The target was an NlpC/P60 domain-containing protein from Bacillota, and the sequence used may represent just one of its domains.

Target sequence: MTNKEFIQKLLNTLNYKTVYMWGTFGSPVTKKIIEEKAKQYPSWYTDAMKEFLYKLIDQNYFAFDCVGLIKGILWGWNGDPTKAHGGARYNSNGVPDLSADKLIERCNPTTDFTKIVPGAIVWLRGHVGTYIGDGRVIECTPAWKNGVQITICLNVYPDNRLDKARLWVKHGKLPYVKYKE

Its binding site was made mostly of loops, with some strand, and mixed hydrophobic, aromatic and charged side chains. The starting binder was a helical miniprotein of 75 residues.

Starting binder: MSKRKRRIVIKVYKLMQEEFEDEFDPEEIQGIFDKLVEKAEKVDESGKSDLELYLIFVGFAFELRAEALKEKAKR

In the starting model, the binder's first helix lay against the target's Leu154, Leu162 and Leu167. The loop that followed met the target's Arg125, and the second helix ran past His127, Thr141 and Trp144. Every structure and every verdict on binding here came from computation, and none from experiment. Each mutant was compared with the parent sequence, meaning the best design up to that point.

## Mutant 1: M1F/I10P/Y13F

M1F/I10P/Y13F was computed to be strongly unfavorable. In the parent sequence, binder Met1 touched target Leu162, Ile10 rested on Leu154, Leu162 and Leu167, and Tyr13 lay against Leu154, Arg166 and Leu167. The mutant could not be placed reliably on the target, so its contacts were unknown. Proline lacks the backbone NH that a helix needs, making Pro10 a plausible culprit, although the phenylalanines were never tested separately.

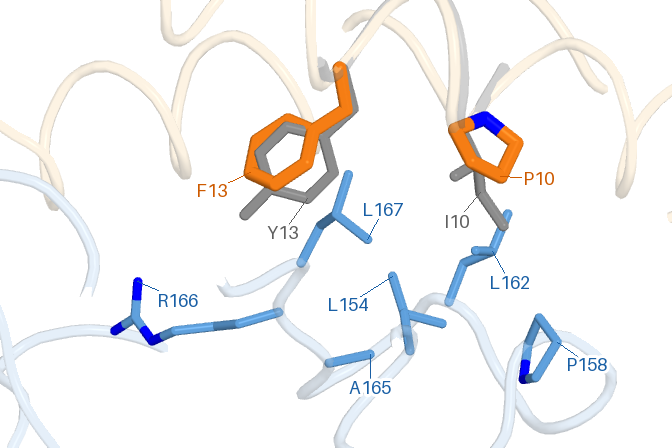
Y13F and I10P overlaid on the parent pose near target Leu154, Leu162 and Leu167, with old side chains in gray, new ones in orange and target residues in blue. Here and below, any dashes link polar atoms that lie close in one sampled model; the discussion ignores those that don't recur across predictions.

## Mutant 2: E21W/Q30D

The prediction for E21W/Q30D was also very unfavorable. Binder Glu21 had leaned on target Arg125 and hydrogen-bonded to it through the backbone, while Gln30 had packed against target Trp144. No dependable complex emerged. Aspartate is shorter than glutamine and charged, so it may have covered the tryptophan ring poorly, and the bulky Trp21 may have crowded the loop.

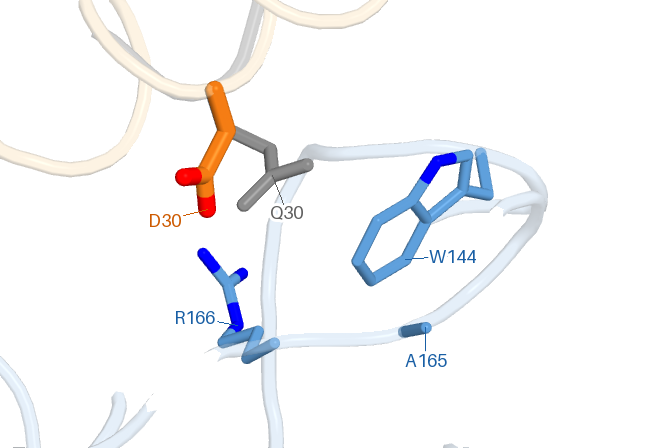
Q30D overlaid on the parent pose beside target Trp144, Ala165 and Arg166.

## Mutant 3: R6W/E27K

R6W/E27K came out as heavily unfavorable in the calculation. Binder Arg6 had hydrogen-bonded to the backbone of target Asn160 and lain across Leu162. Binder Glu27 had formed a salt bridge with target Arg166, a hydrogen bond with Thr141 and a contact with Pro142. The mutant's pose was uncertain, but a lysine facing Arg166 would be expected to turn attraction into repulsion.

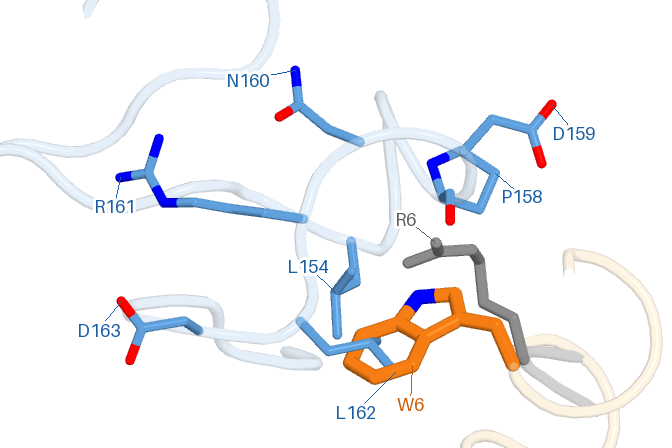
R6W overlaid on the parent pose near target Asp159, Asn160 and Leu162.

## Mutant 4: I10M/E21D

I10M/E21D was computed to be unfavorable. Both edits were conservative, yet no trustworthy pose remained. Methionine replaced the compact, branched Ile10 with a longer, flexible chain beside the target's leucines, and aspartate shortened the side chain next to target Arg125. Keeping the same chemical class was evidently not enough for this pair.

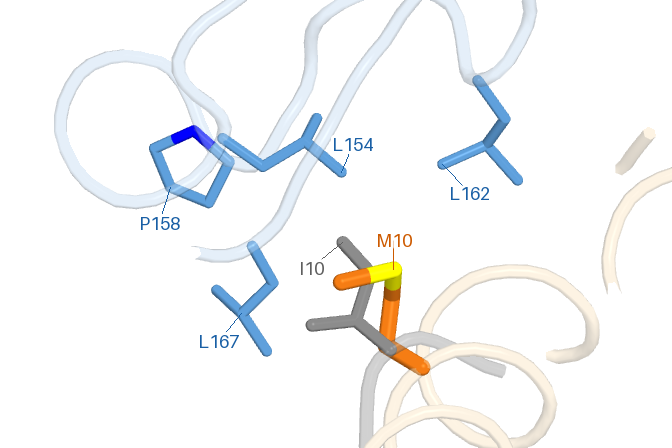
I10M beside target Leu154, Pro158, Leu162 and Leu167.

## Mutant 5: I10Y/P26G

Modelling judged I10Y/P26G unfavorable. Binder Pro26 had sat against target Leu124, Gly126 and His127, and glycine left no side chain to fill that space. Tyrosine, meanwhile, may have been too large for the place Ile10 had held among the leucines. Without a credible model of the complex, both explanations remained inferences.

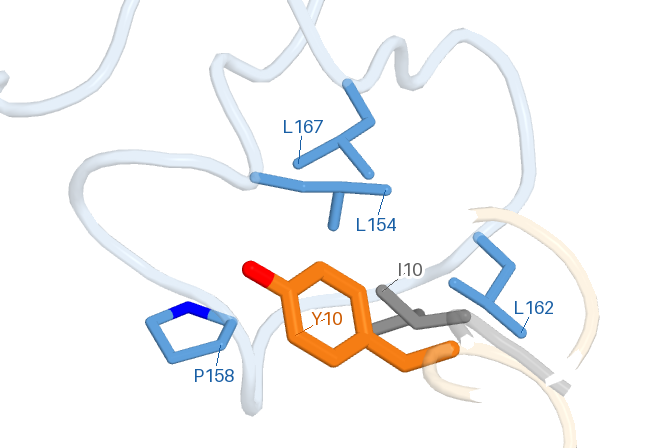
I10Y among target Leu154, Pro158, Leu162 and Leu167.

## Mutant 6: E21S/E27R

E21S/E27R was computed to be unfavorable by a wide margin. Its binding mode could not be established. Serine offered less surface to target Arg125 than Glu21 had, and binder Arg27 put a positive charge where Glu27 had paired with target Arg166. The result echoed the lysine at position 27, though each charge reversal had come with another edit.

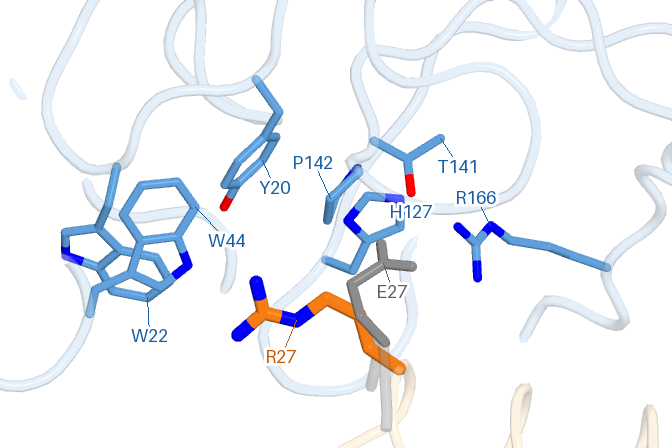
E27R near target His127, Thr141, Pro142 and Arg166.

## Mutant 7: R6F/Q30E

For R6F/Q30E, the computed effect was sharply unfavorable. Phenylalanine could in principle still touch target Leu162, but its ring could not replace the hydrogen bond from binder Arg6 to Asn160. Glutamate kept the shape of Gln30 while bringing a charge to target Trp144 and giving up the amide's hydrogen-bond donor. The pose was too uncertain to show which mattered more.

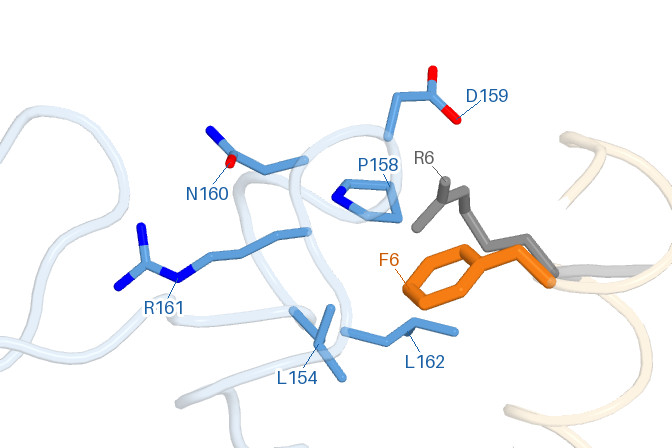
R6F overlaid on the parent pose near target Asp159, Asn160 and Leu162.

## Mutant 8: Y13H/D22P/P26D

Y13H/D22P/P26D was predicted to be highly unfavorable. Histidine offered a smaller, more polar ring than binder Tyr13 to target Leu154 and Leu167. Asp22 had only grazed target Arg125, though proline there could have reshaped the loop. Asp26 brought a charge to the spot where proline had met target Leu124. No convincing complex was found, and any of these edits could have contributed.

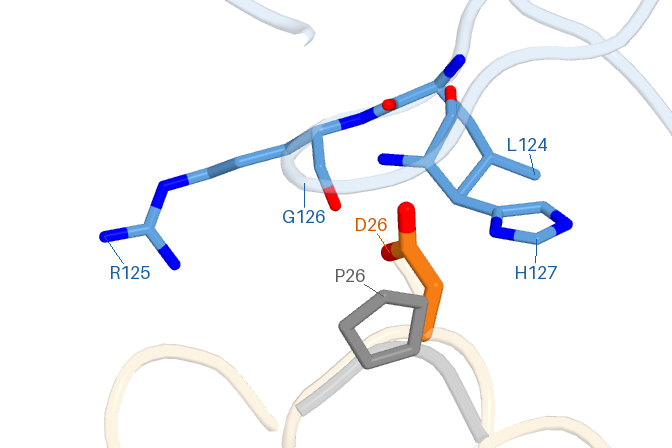
P26D overlaid on the parent pose beside target Leu124, Gly126 and His127.

## Mutant 9: Q17R/P26D

The calculation found Q17R/P26D markedly unfavorable. Binder Gln17 had hydrogen-bonded to the backbone of target Leu167, an interaction that depends on reach and angle, and the longer arginine may have been unable to reproduce it. Aspartate again replaced the nonpolar ring at position 26. The mutant had no reliable placement in which to check either idea.

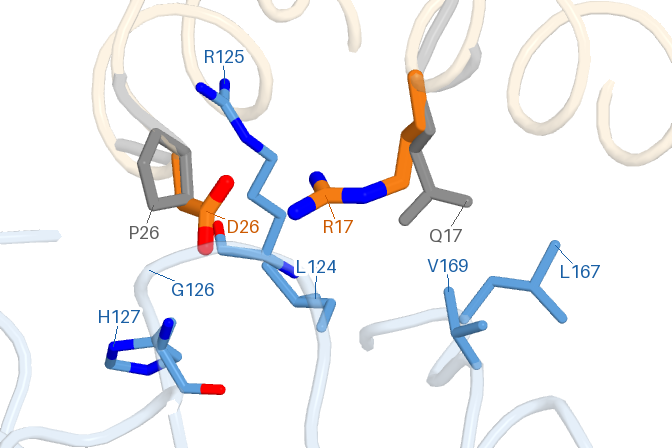
P26D and Q17R overlaid on the parent pose near target Leu124, His127, Leu167 and Val169.

## Mutant 10: I10L/Q30E

I10L/Q30E was computed to be very unfavorable. These edits barely altered size, yet the model no longer settled on a pose. Leucine branches farther from the backbone than isoleucine and may have fitted the target's leucines differently. Glutamate at binder position 30 had now appeared in two poor mutants, which cast suspicion on an acid beside target Trp144 without proving the case.

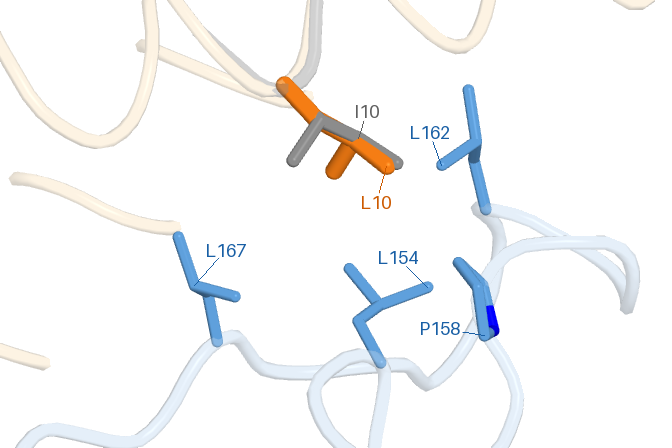
I10L overlaid on the parent pose among target Leu154, Leu162 and Leu167.

## Mutant 11: V9A/P26E

A large unfavorable effect was computed for V9A/P26E. Binder Val9 had only brushed target Leu162, so alanine had little direct contact to lose. Glutamate at position 26 therefore seemed the likelier cause, since a charged group is costly to bury against a side chain like target Leu124. The bound arrangement again went unresolved.

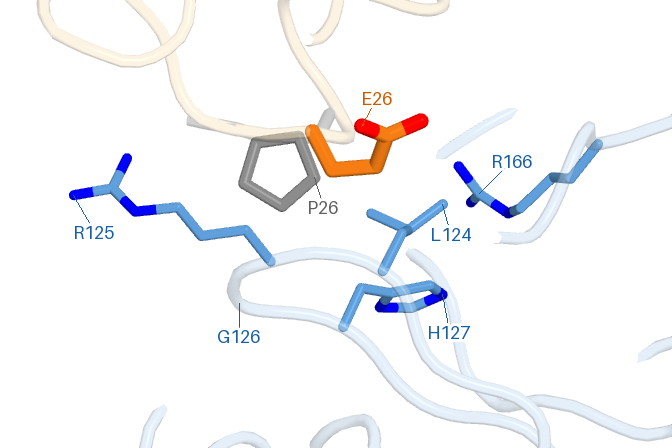
P26E overlaid on the parent pose beside target Leu124, Arg125 and His127.

## Mutant 12: R6K/Q17E

R6K/Q17E was computed to be unfavorable. Both binder residues had hydrogen-bonded to the target's backbone, Arg6 at Asn160 and Gln17 at Leu167. Lysine kept the charge but lacked arginine's broad guanidinium group, and glutamate could not donate a hydrogen bond as glutamine can. Those bonds may have suffered, though the pose was too doubtful to tell.

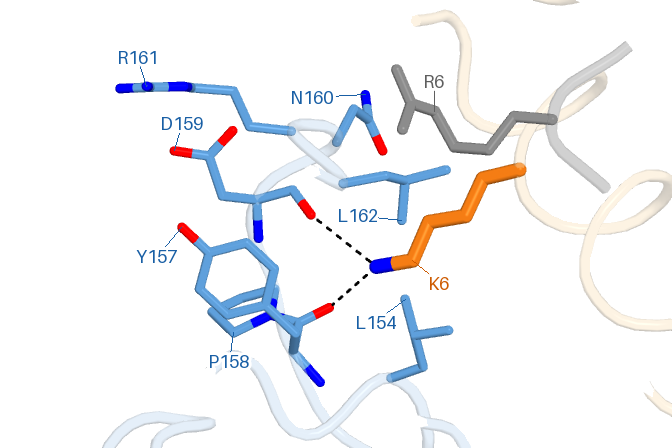
R6K near target Asp159, Asn160 and Leu162.

## Mutant 13: P26D/D34E

P26D/D34E proved strongly unfavorable in the prediction. Binder Asp34 had hydrogen-bonded to target Trp144, and glutamate offered the same carboxylate on a longer arm. No secure pose was obtained. Every mutant with an acid at position 26 had fared badly whatever its other edits, which pointed toward Asp26.

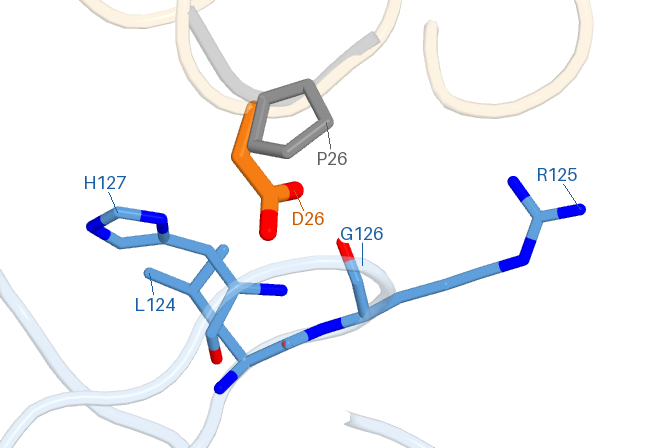
P26D overlaid on the parent pose next to target Leu124, Gly126 and His127.

## Mutant 14: E21P/P26V

E21P/P26V was computed to be strongly favorable, and it became the parent sequence. Binder Val26 kept the packing against target Leu124 and His127, though not Gly126. Pro21 only skimmed target Arg125, and the backbone hydrogen bond made by Glu21 disappeared.

The contacts alone thus did not explain the gain. Proline may have stiffened the loop in a useful shape, as tryptophan, aspartate and serine could not. Valine supplied the compact nonpolar surface that glycine and the acids lacked. Neither edit was tested alone, so the credit belonged to the pair.

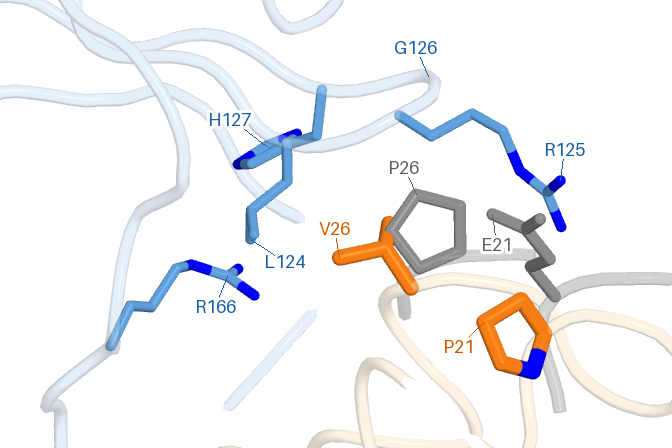
P26V and E21P beside target Leu124, Arg125 and His127.

## Mutant 15: I32M/D34E/L51E

The computed effect of I32M/D34E/L51E was favorable, and these edits were carried forward too. Binder Glu34 preserved the hydrogen bond to target Trp144, while positions 32 and 51 had no lasting contact with the target before or after. Elsewhere, binder Gln17 gained packing against target Leu124, Asp22 formed a salt bridge with Arg125, and Ile10 lost touch with Leu154.

These shifts suggested that the binder had settled slightly differently, though no single edit could be credited. The result did show that D34E was tolerated in this setting, strengthening the case against Asp26 in mutant 13.

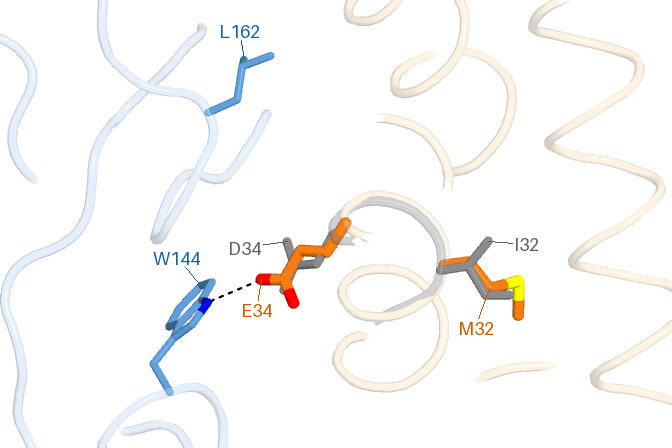
D34E and I32M with target Trp144 and Leu162.

## Mutant 16: I10T/R65K

I10T/R65K was computed to be favorable and gave a new parent sequence. Binder Ile10 had been packing against target Pro158, Leu162 and Leu167. Thr10 instead touched Leu154 and Pro158 and hydrogen-bonded to the Pro158 backbone. Nearby, binder Lys3 came to rest on target Asp159, while Arg6 gained a hydrogen bond to the Asp159 backbone and packing against Asn160.

Threonine branches close to the backbone, as isoleucine does, but it is smaller and carries a hydroxyl. That may have let the helix nestle against this target loop in a way that methionine, leucine, tyrosine and proline did not. Position 65 stayed clear of the target, so I10T was the likelier contributor, although it was not isolated.

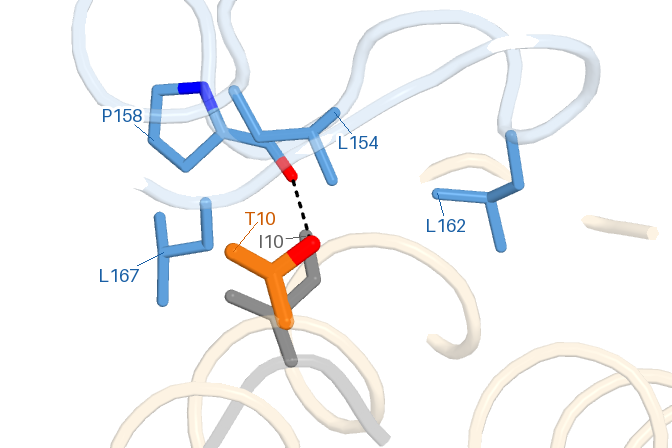
I10T beside target Leu154, Pro158, Leu162 and Leu167.

## Mutant 17: R6S/T10I

R6S/T10I was computed to be unfavorable, so the parent sequence was kept. Binder Ser6 made only glancing contact with target Leu162 and lost arginine's hydrogen bonds to the backbones of Asp159 and Asn160. Ile10 regained Leu162 and Leu167 and kept Leu154 and Pro158, but gave up the hydrogen bond to Pro158. The added hydrophobic packing apparently could not make up for the lost grip on the target's loop.

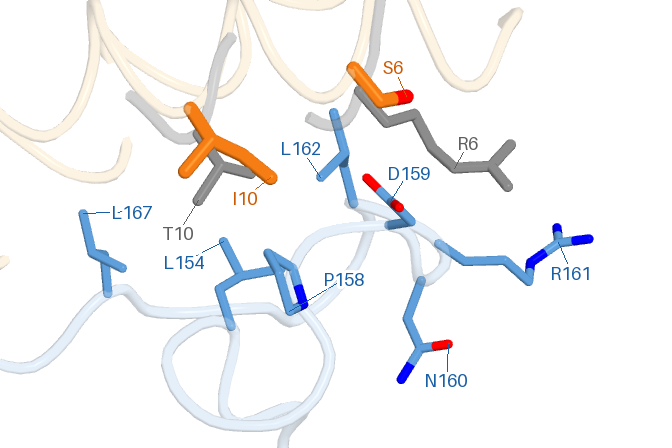
T10I and R6S near target Pro158, Asp159, Asn160 and Leu162.

## What the predictions favored

The best design overall was mutant 16, which carried I10T/E21P/P26V/I32M/D34E/L51E/R65K. It was predicted to be far more favorable than the starting binder, and its interface was modelled with confidence.

Final binder: MSKRKRRIVTKVYKLMQEEFPDEFDVEEIQGMFEKLVEKAEKVDESGKSDEELYLIFVGFAFELKAEALKEKAKR

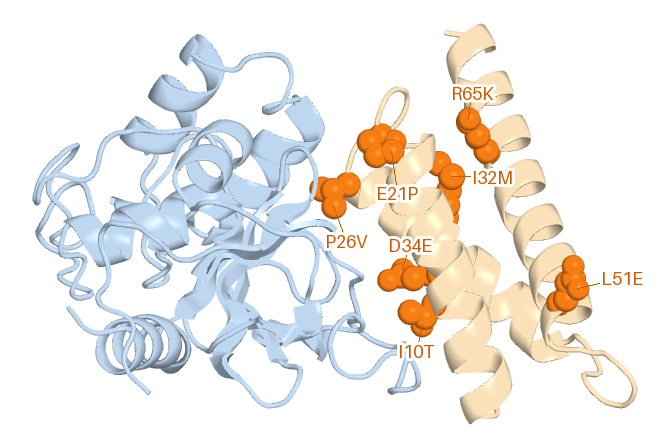
The whole final complex, with the target in pale blue, the binder in pale orange and side chains that differ from the start as orange spheres.

Along the binder's first helix, the predictions favored hydrogen bonds to the target's backbone: Arg6 to Asp159 and Asn160, a small, hydroxyl-bearing Thr10 to Pro158, and Gln17 to Leu167. Hydrophobic packing accompanied them, with the ring of binder Tyr13 on target Leu154 and Leu167, and binder Val9, Phe33 and Val37 around target Leu162.

In the loop and second helix, they favored Pro21 together with a compact, nonpolar Val26 against target Leu124 and His127. Acids served where they had a partner: binder Asp22 with target Arg125, Glu27 with Arg166 and Thr141, and Glu34 with Trp144. The neutral amide of binder Gln30 lay on target Trp144 and hydrogen-bonded to Arg166 and the Ala165 backbone.

The predictions argued against acids at binder positions 26 and 30, glycine at 26, a positive charge at 27, proline or bulkier side chains at 10, and replacing Arg6 or Gln17. Every mutant combined several edits, so these preferences were inferences, best supported where the same pattern recurred with different partners.